# Side-chain swaps in a minibinder against 5-hydroxyisourate hydrolase

The target was bacterial 5-hydroxyisourate hydrolase: MGKLTTHVLDTANGKPGTNIIISLYQRTDSGSTLIKSTTTNHDGRTDEPLLEGQSLTAGKYELVFETAQYFRAIGVEVDEIPFLDDVVIRFGLNNTEQHYHVPLLVSPYSFSTYRGS

The minibinder started as: GPDDDRDYSLLIVEGNLKITLFVMREDGVLYAFVVLNKVDENGRVLFPKIEMVSESDVVIDGDTATVTYEITATDPNTGEEYRIVDTRTLEKN

Here is the predicted structure of the unmutated complex.
Amino acid sequence: MGKLTTHVLDTANGKPGTNIIISLYQRTDSGSTLIKSTTTNHDGRTDEPLLEGQSLTAGKYELVFETAQYFRAIGVEVDEIPFLDDVVIRFGLNNTEQHYHVPLLVSPYSFSTYRGS
Amino acid sequence: GPDDDRDYSLLIVEGNLKITLFVMREDGVLYAFVVLNKVDENGRVLFPKIEMVSESDVVIDGDTATVTYEITATDPNTGEEYRIVDTRTLEKN
Repeated sequence: MGKLTTHVLDTANGKPGTNIIISLYQRTDSGSTLIKSTTTNHDGRTDEPLLEGQSLTAGKYELVFETAQYFRAIGVEVDEIPFLDDVVIRFGLNNTEQHYHVPLLVSPYSFSTYRGS
Repeated sequence: GPDDDRDYSLLIVEGNLKITLFVMREDGVLYAFVVLNKVDENGRVLFPKIEMVSESDVVIDGDTATVTYEITATDPNTGEEYRIVDTRTLEKN
């Protein structure tokens, strides 16, 4: 059964990114439509897959991670206008039978993502 | 269940390098990686490098994971080269 999952890792502090707000949108010709909003748990994951089963459809998607809010909440000094504010990853899903894992490795000044499974 | 908390990490700071190690499972598959961040005097990342670590180089023993890794990087601004080979024990998150 196919699913979409994520995992936030705080590379500045060497720990999971906990209590980070994540919003998933589907992108269409007329704009973006919010599918769901959730938060990361103590492991830096979401308690449920972002999409699974029939909700996992082929298309263009966007994940928004509220990372500046996270770093402020844990006491990391960021500027009044943070260099990285929200982090946005745009990606495509094609095969609805696959597991797509789209993690975020993030610090206040850099981020990386990769496709896992 | 008790198996839900099998993620492990470690932050290593050596001068202007921050090295972060992670070991985790996603849908039963083991993932491990090393992140090298060169930082300036204020902690700002000047460049990052991420390498995947082979499952055969990870030994899990309950609350700890022992990782043997190699990471190489070239600073794109200065041309300085880094090569780090190490073995570290990570604590469960």

Every structure and every change in binding here came from computation, and none was measured.

## T20S and M24D

We begin on the binder's second strand, where T20 hydrogen-bonded to the backbone of target T11 and M24 rested against target H7 and L9. With T20S and M24D, recognition was predicted to deteriorate. No reliable structure emerged, but burying a charge beside a leucine may have been costly.

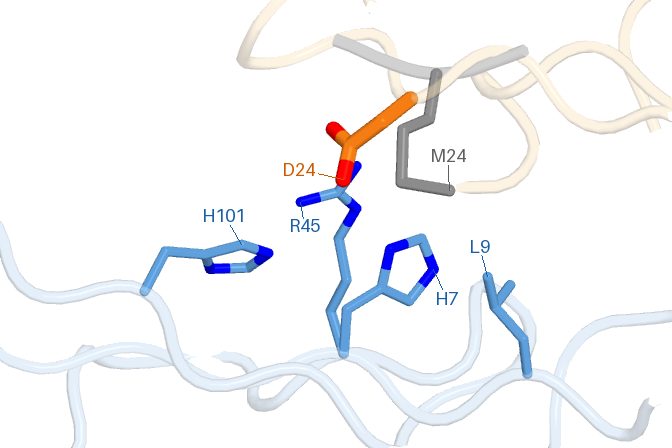
M24D beside target H7, L9, R45 and H101, with the old side chain gray, the new one orange and target residues blue. Each close-up shows one of several predicted models, with close polar atoms joined by dashes; only those that persist from model to model count as bonds in the text.

## M24D and F33L

This mutant paired M24D with F33L on the third strand, where the phenylalanine had leaned on target L105 and Y114. After these swaps, the binder was predicted to bind more loosely. Its placement was again uncertain. Suspicion fell on the shared aspartate, although it was never tested alone.

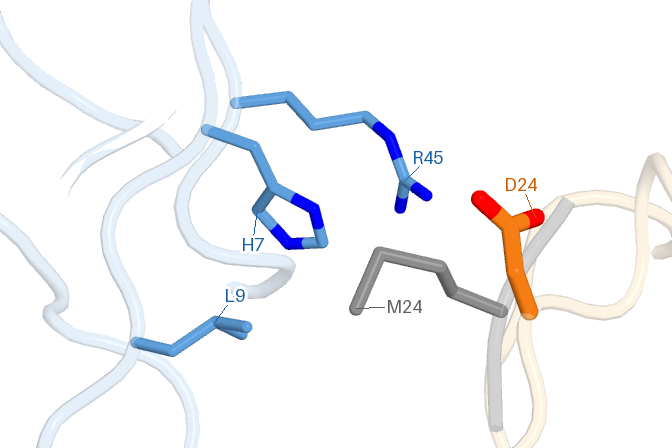
M24D, laid onto the earlier design's pose, near target H7, L9 and R45.

## T20G and Y31N

Here T20G removed the threonine that bonded to target T11, and Y31N replaced a third-strand tyrosine that hydrogen-bonded to target S117. The mutant was expected to bind less tightly, so the start remained the parent sequence. Without a trustworthy structure, the reasons were guesses: glycine may have loosened the strand, or asparagine fallen short of the target.

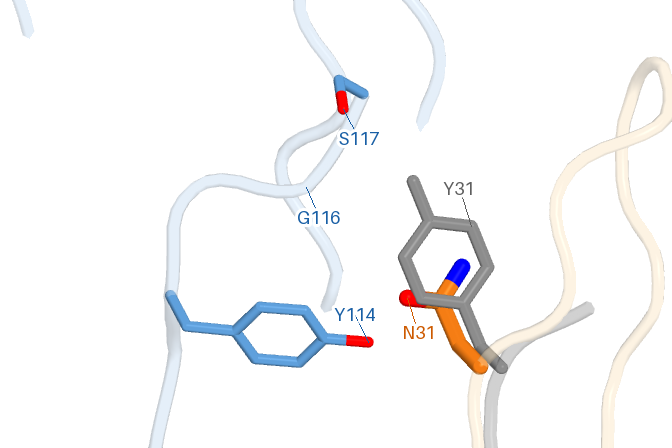
Y31N near target Y114, G116 and S117.

## R25I and V45E

R25I changed a second-strand residue whose backbone bonded to target R45, and V45E a loop residue lying against target S110. Against the parent sequence, the pair won on predicted binding, and both were kept.

Binder I25 only grazed target R45, while E45 hydrogen-bonded to target S107 and lay against Y109. Elsewhere, binder K18 gained a bond to the backbone of target A12, and I50 lost touch with target L105. The glutamate's reach to a hydroxyl plausibly helped, though this mutant could not separate the swaps.

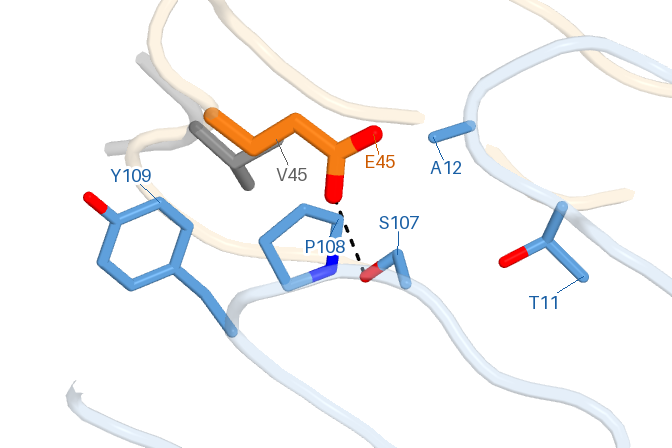
V45E, with the old binder laid onto the new pose, near target T11, A12, S107, P108 and Y109.

## M24T

Next, M24T alone replaced the methionine resting on target H7 and L9. It made a stronger binder in the prediction and joined the parent sequence. The threonine hydrogen-bonded to target H7 and R45. Small, uncharged and comfortable in a strand, it probably suited this partly polar patch.

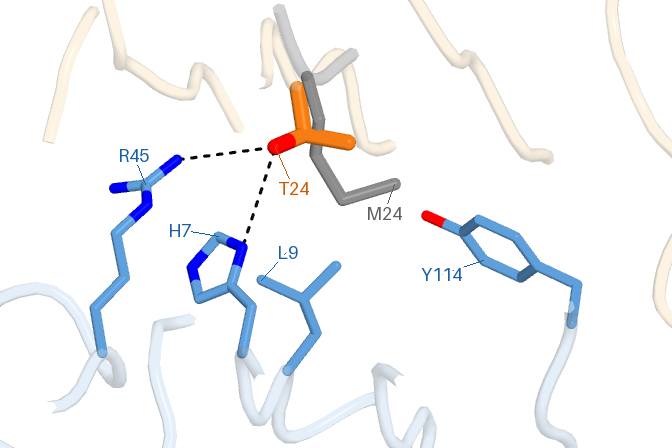
M24T among target H7, L9, R45 and Y114.

## L11T and D27F

L11T altered a first-strand leucine that lay against target N13, and D27F a loop aspartate that hydrogen-bonded to target H99. Predicted binding fell below that of the parent sequence. The new threonine merely brushed target N13 and G14, while the phenylalanine met target T5 and H99 without the hydrogen bond. Either loss could have mattered.

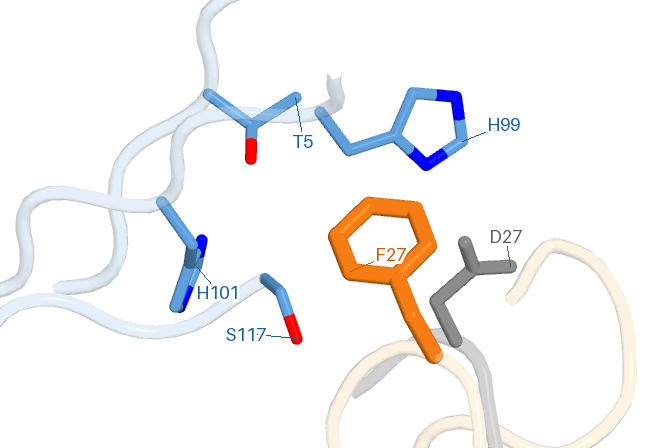
D27F near target T5, H99, H101 and S117.

## P48E

On the fourth strand, P48E replaced a proline seated against target S110. Recognition was predicted to worsen. The glutamate did form hydrogen bonds to target T11, S107 and S110, but binder L11, T20 and F22 lost their packing against target N13, T11 and D10, respectively. The new bonds apparently came at the expense of the wider fit.

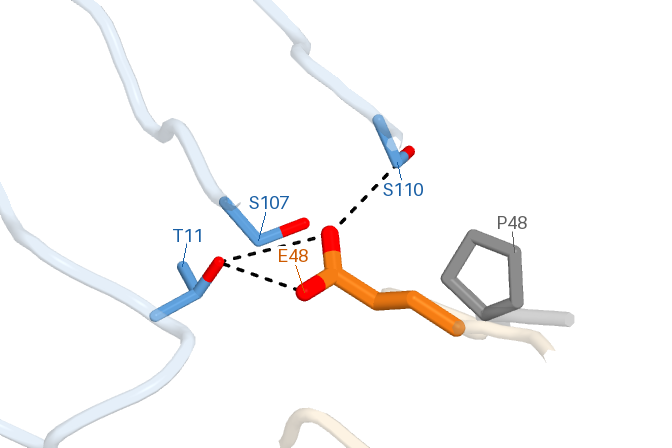
P48E beside target T11, S107 and S110.

## E45V

E45V restored the binder's original valine, removing the glutamate that engaged target S107 and Y109. After this swap, the binder was expected to hold on more loosely, so E45 stayed. Valine still touched Y109 but could not bond to S107, which suggested that this hydrogen bond was useful in its own right.

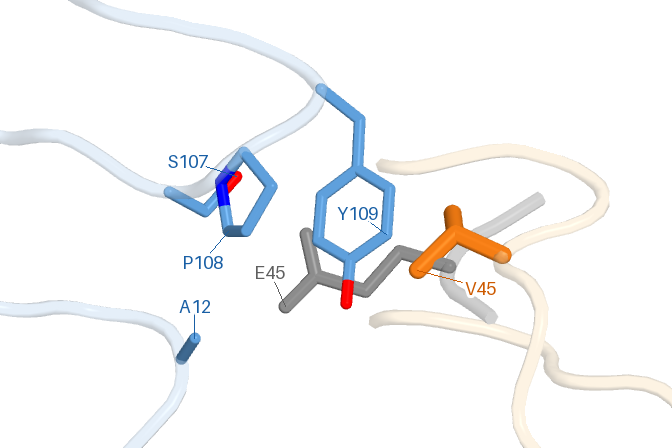
E45V near target A12, S107, P108 and Y109.

## R6L and T20S

R6L replaced a first-strand arginine that hardly reached target R45, and T20S trimmed the threonine that bonded to and rested on target T11. With both, the binder was expected to bind more tightly, and this became the parent sequence.

The backbone of L6 now bonded to target R45, and S20 preserved the threonine's contacts. Binder D5 settled against target R45, and T24 against target H7 and L9. Removing a positive charge near R45 may have helped, but neither swap was isolated. Serine's acceptance here also pointed back to M24D as the earlier problem.

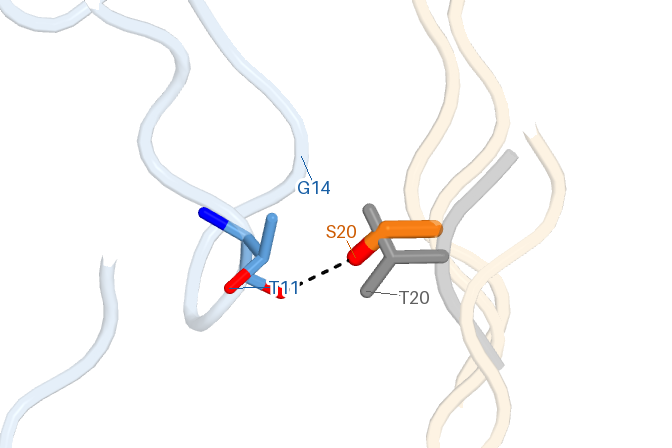
T20S beside target T11 and G14.

## L6Y and D27L

L6Y changed that leucine bonded to target R45, while D27L removed an aspartate that now made a salt bridge to target K3 and a hydrogen bond to H99. Against the parent sequence, this mutant lost on modelled binding. Y6 kept the backbone bond, whereas L27 simply lay on H99. As with D27F, losing polar contacts was a plausible cause.

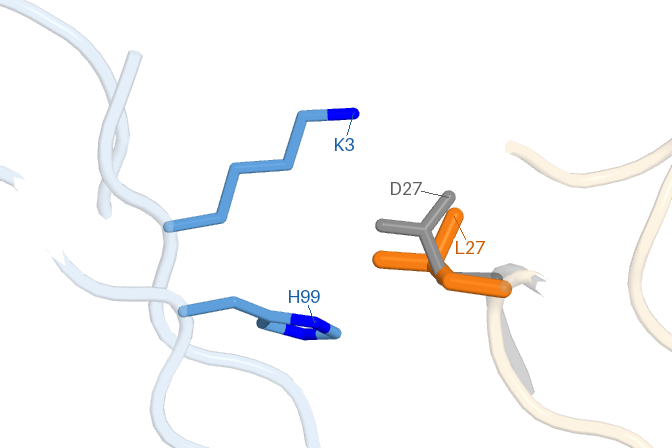
D27L beside target K3 and H99.

## L11S and T24N

L11S shortened the leucine on target N13, and T24N replaced the threonine on target H7 and L9. The result was a much weaker binder in the prediction. S11 bonded to the backbone of target N13, and N24 still touched H7 and L9, yet binder L6, S9 and S20 lost their hydrogen bonds to target R45, G14 and T11. Either swap may have shifted how the sheet sat.

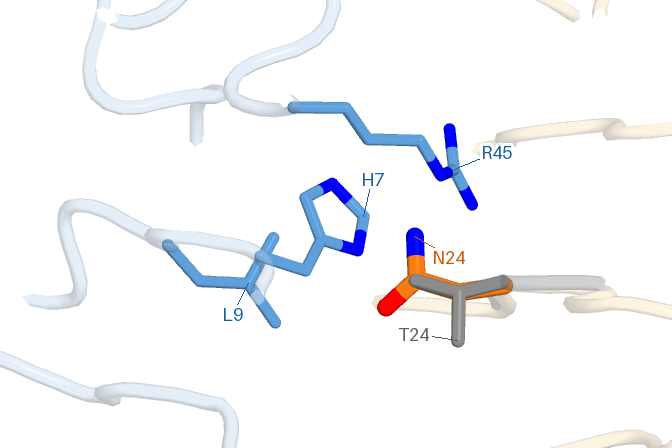
T24N among target H7, L9 and R45.

## D5W and S9D

D5W changed a loop residue lying on target R45, and S9D a first-strand serine that bonded to the backbone of target G14. Computed binding deteriorated sharply versus the parent sequence.

W5 still lay on R45, but D9 only skimmed target G14, K15 and P16. Binder L6 lost its backbone bond, and T24 traded its packing for a bond to target R45. Aspartate cannot donate a hydrogen bond as serine does, which may explain the drop, although the bulky tryptophan could have contributed.

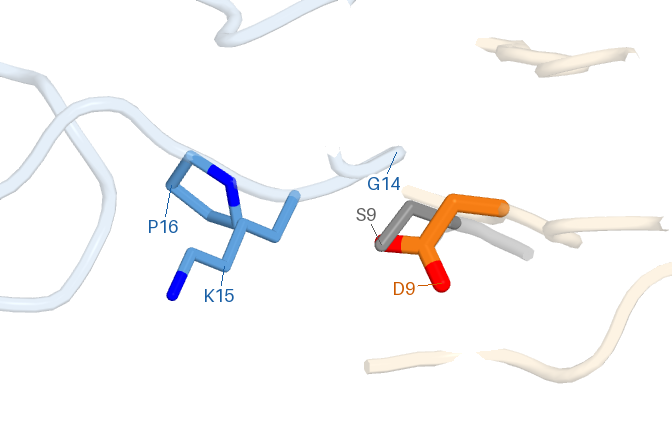
S9D near target G14, K15 and P16.

## F22N and R44A

F22N removed a second-strand ring spread across target L9, T11, G14 and K15. R44A removed a loop arginine that paired with target D79 and bonded to Y109. Recognition was predicted to suffer greatly. No dependable structure emerged, and the lost nonpolar surface, the lost salt bridge or both could have been responsible.

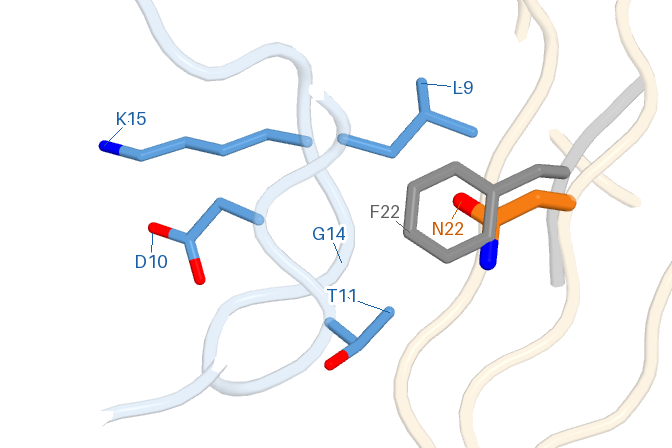
F22N among target L9, D10, T11, G14 and K15.

## L6D

L6D returned to the leucine whose backbone bonded to target R45. After this swap, the binder was predicted to bind about as before, and the parent sequence kept leucine. The aspartate scarcely contacted R45, so the backbone bond was perhaps dispensable, or attraction between the opposite charges made up for it.

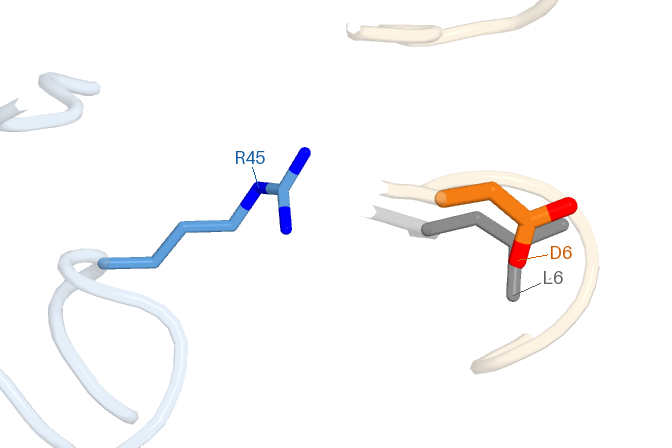
L6D near target R45.

## D7T

Next door, D7T replaced an aspartate in only faint contact with target H7, L9, P16, D43 and R45. With it, the binder was expected to bind far more tightly, and the swap was kept.

The threonine nestled against target H7 and hydrogen-bonded to H7, D43 and R45. Binder N93 also gained bonds to target D43 and the backbone of H42. A neutral hydroxyl probably relieved repulsion from D43 and, being both donor and acceptor, suited a site of mixed charge.

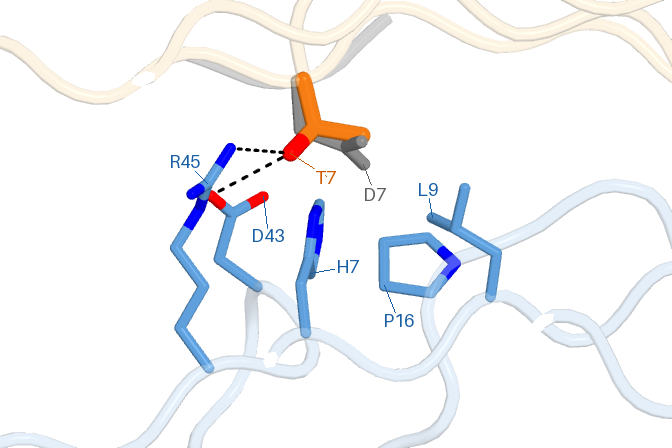
D7T among target H7, L9, P16, D43 and R45.

## E14I

E14I changed a first-strand glutamate with no lasting contact to the target. Against the parent sequence, it roughly tied on computed binding and was not kept. Isoleucine found no steady partner either, presumably because this position lay outside the interface.

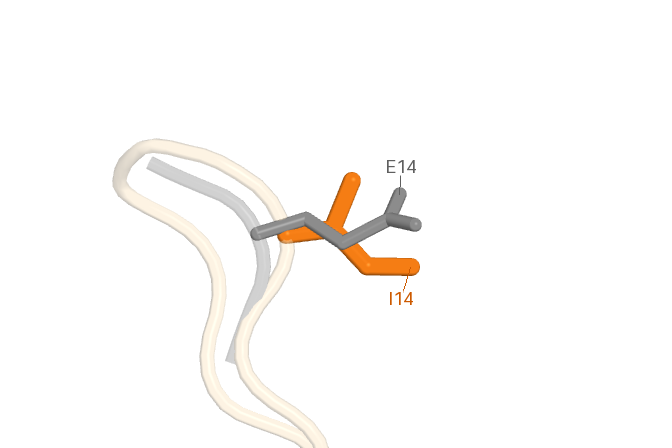
E14I, with no target residue close enough to draw.

## What the predictions favored

The best design carried R6L, D7T, T20S, M24T, R25I and V45E, and was predicted to bind far better than the start. Its sequence was: GPDDDLTYSLLIVEGNLKISLFVTIEDGVLYAFVVLNKVDENGRELFPKIEMVSESDVVIDGDTATVTYEITATDPNTGEEYRIVDTRTLEKN

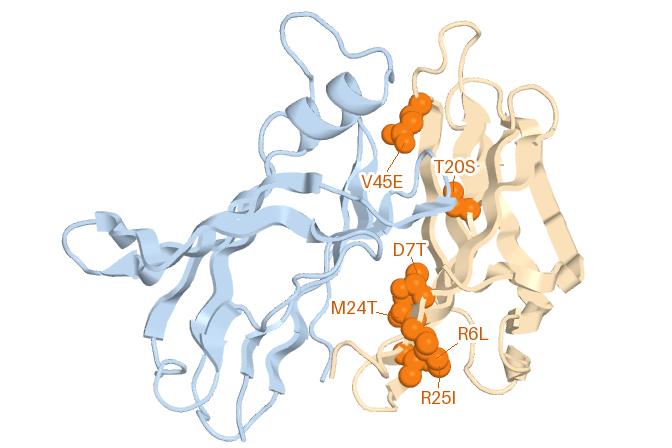
The final complex, with the target pale blue, the binder pale orange and side chains that differ from the start as orange spheres.

So what did this target want? The predictions favored small, neutral hydroxyl side chains facing target H7 and R45: threonine at binder position 7 above all, and also at 24. They favored glutamate at binder position 45, reaching target S107. Single swaps supported each of these choices.

The other preferences rested on paired swaps and modelled contacts. Binder serines 9 and 20 bonded to the target backbone at G14 and T11, while L11, F22 and F33 supplied nonpolar surface against target N13, L9 and L105. Binder D27 and R44 complemented the charges of target K3 and D79.

The predictions argued against aspartate at binder position 7 and glutamate at 48. Less certainly, they disfavored aspartate at 9 or 24, asparagine at 24, nonpolar residues at 27, and shrinking L11 or the interface aromatics. New hydrogen bonds seemed to pay only when the surrounding fit largely survived.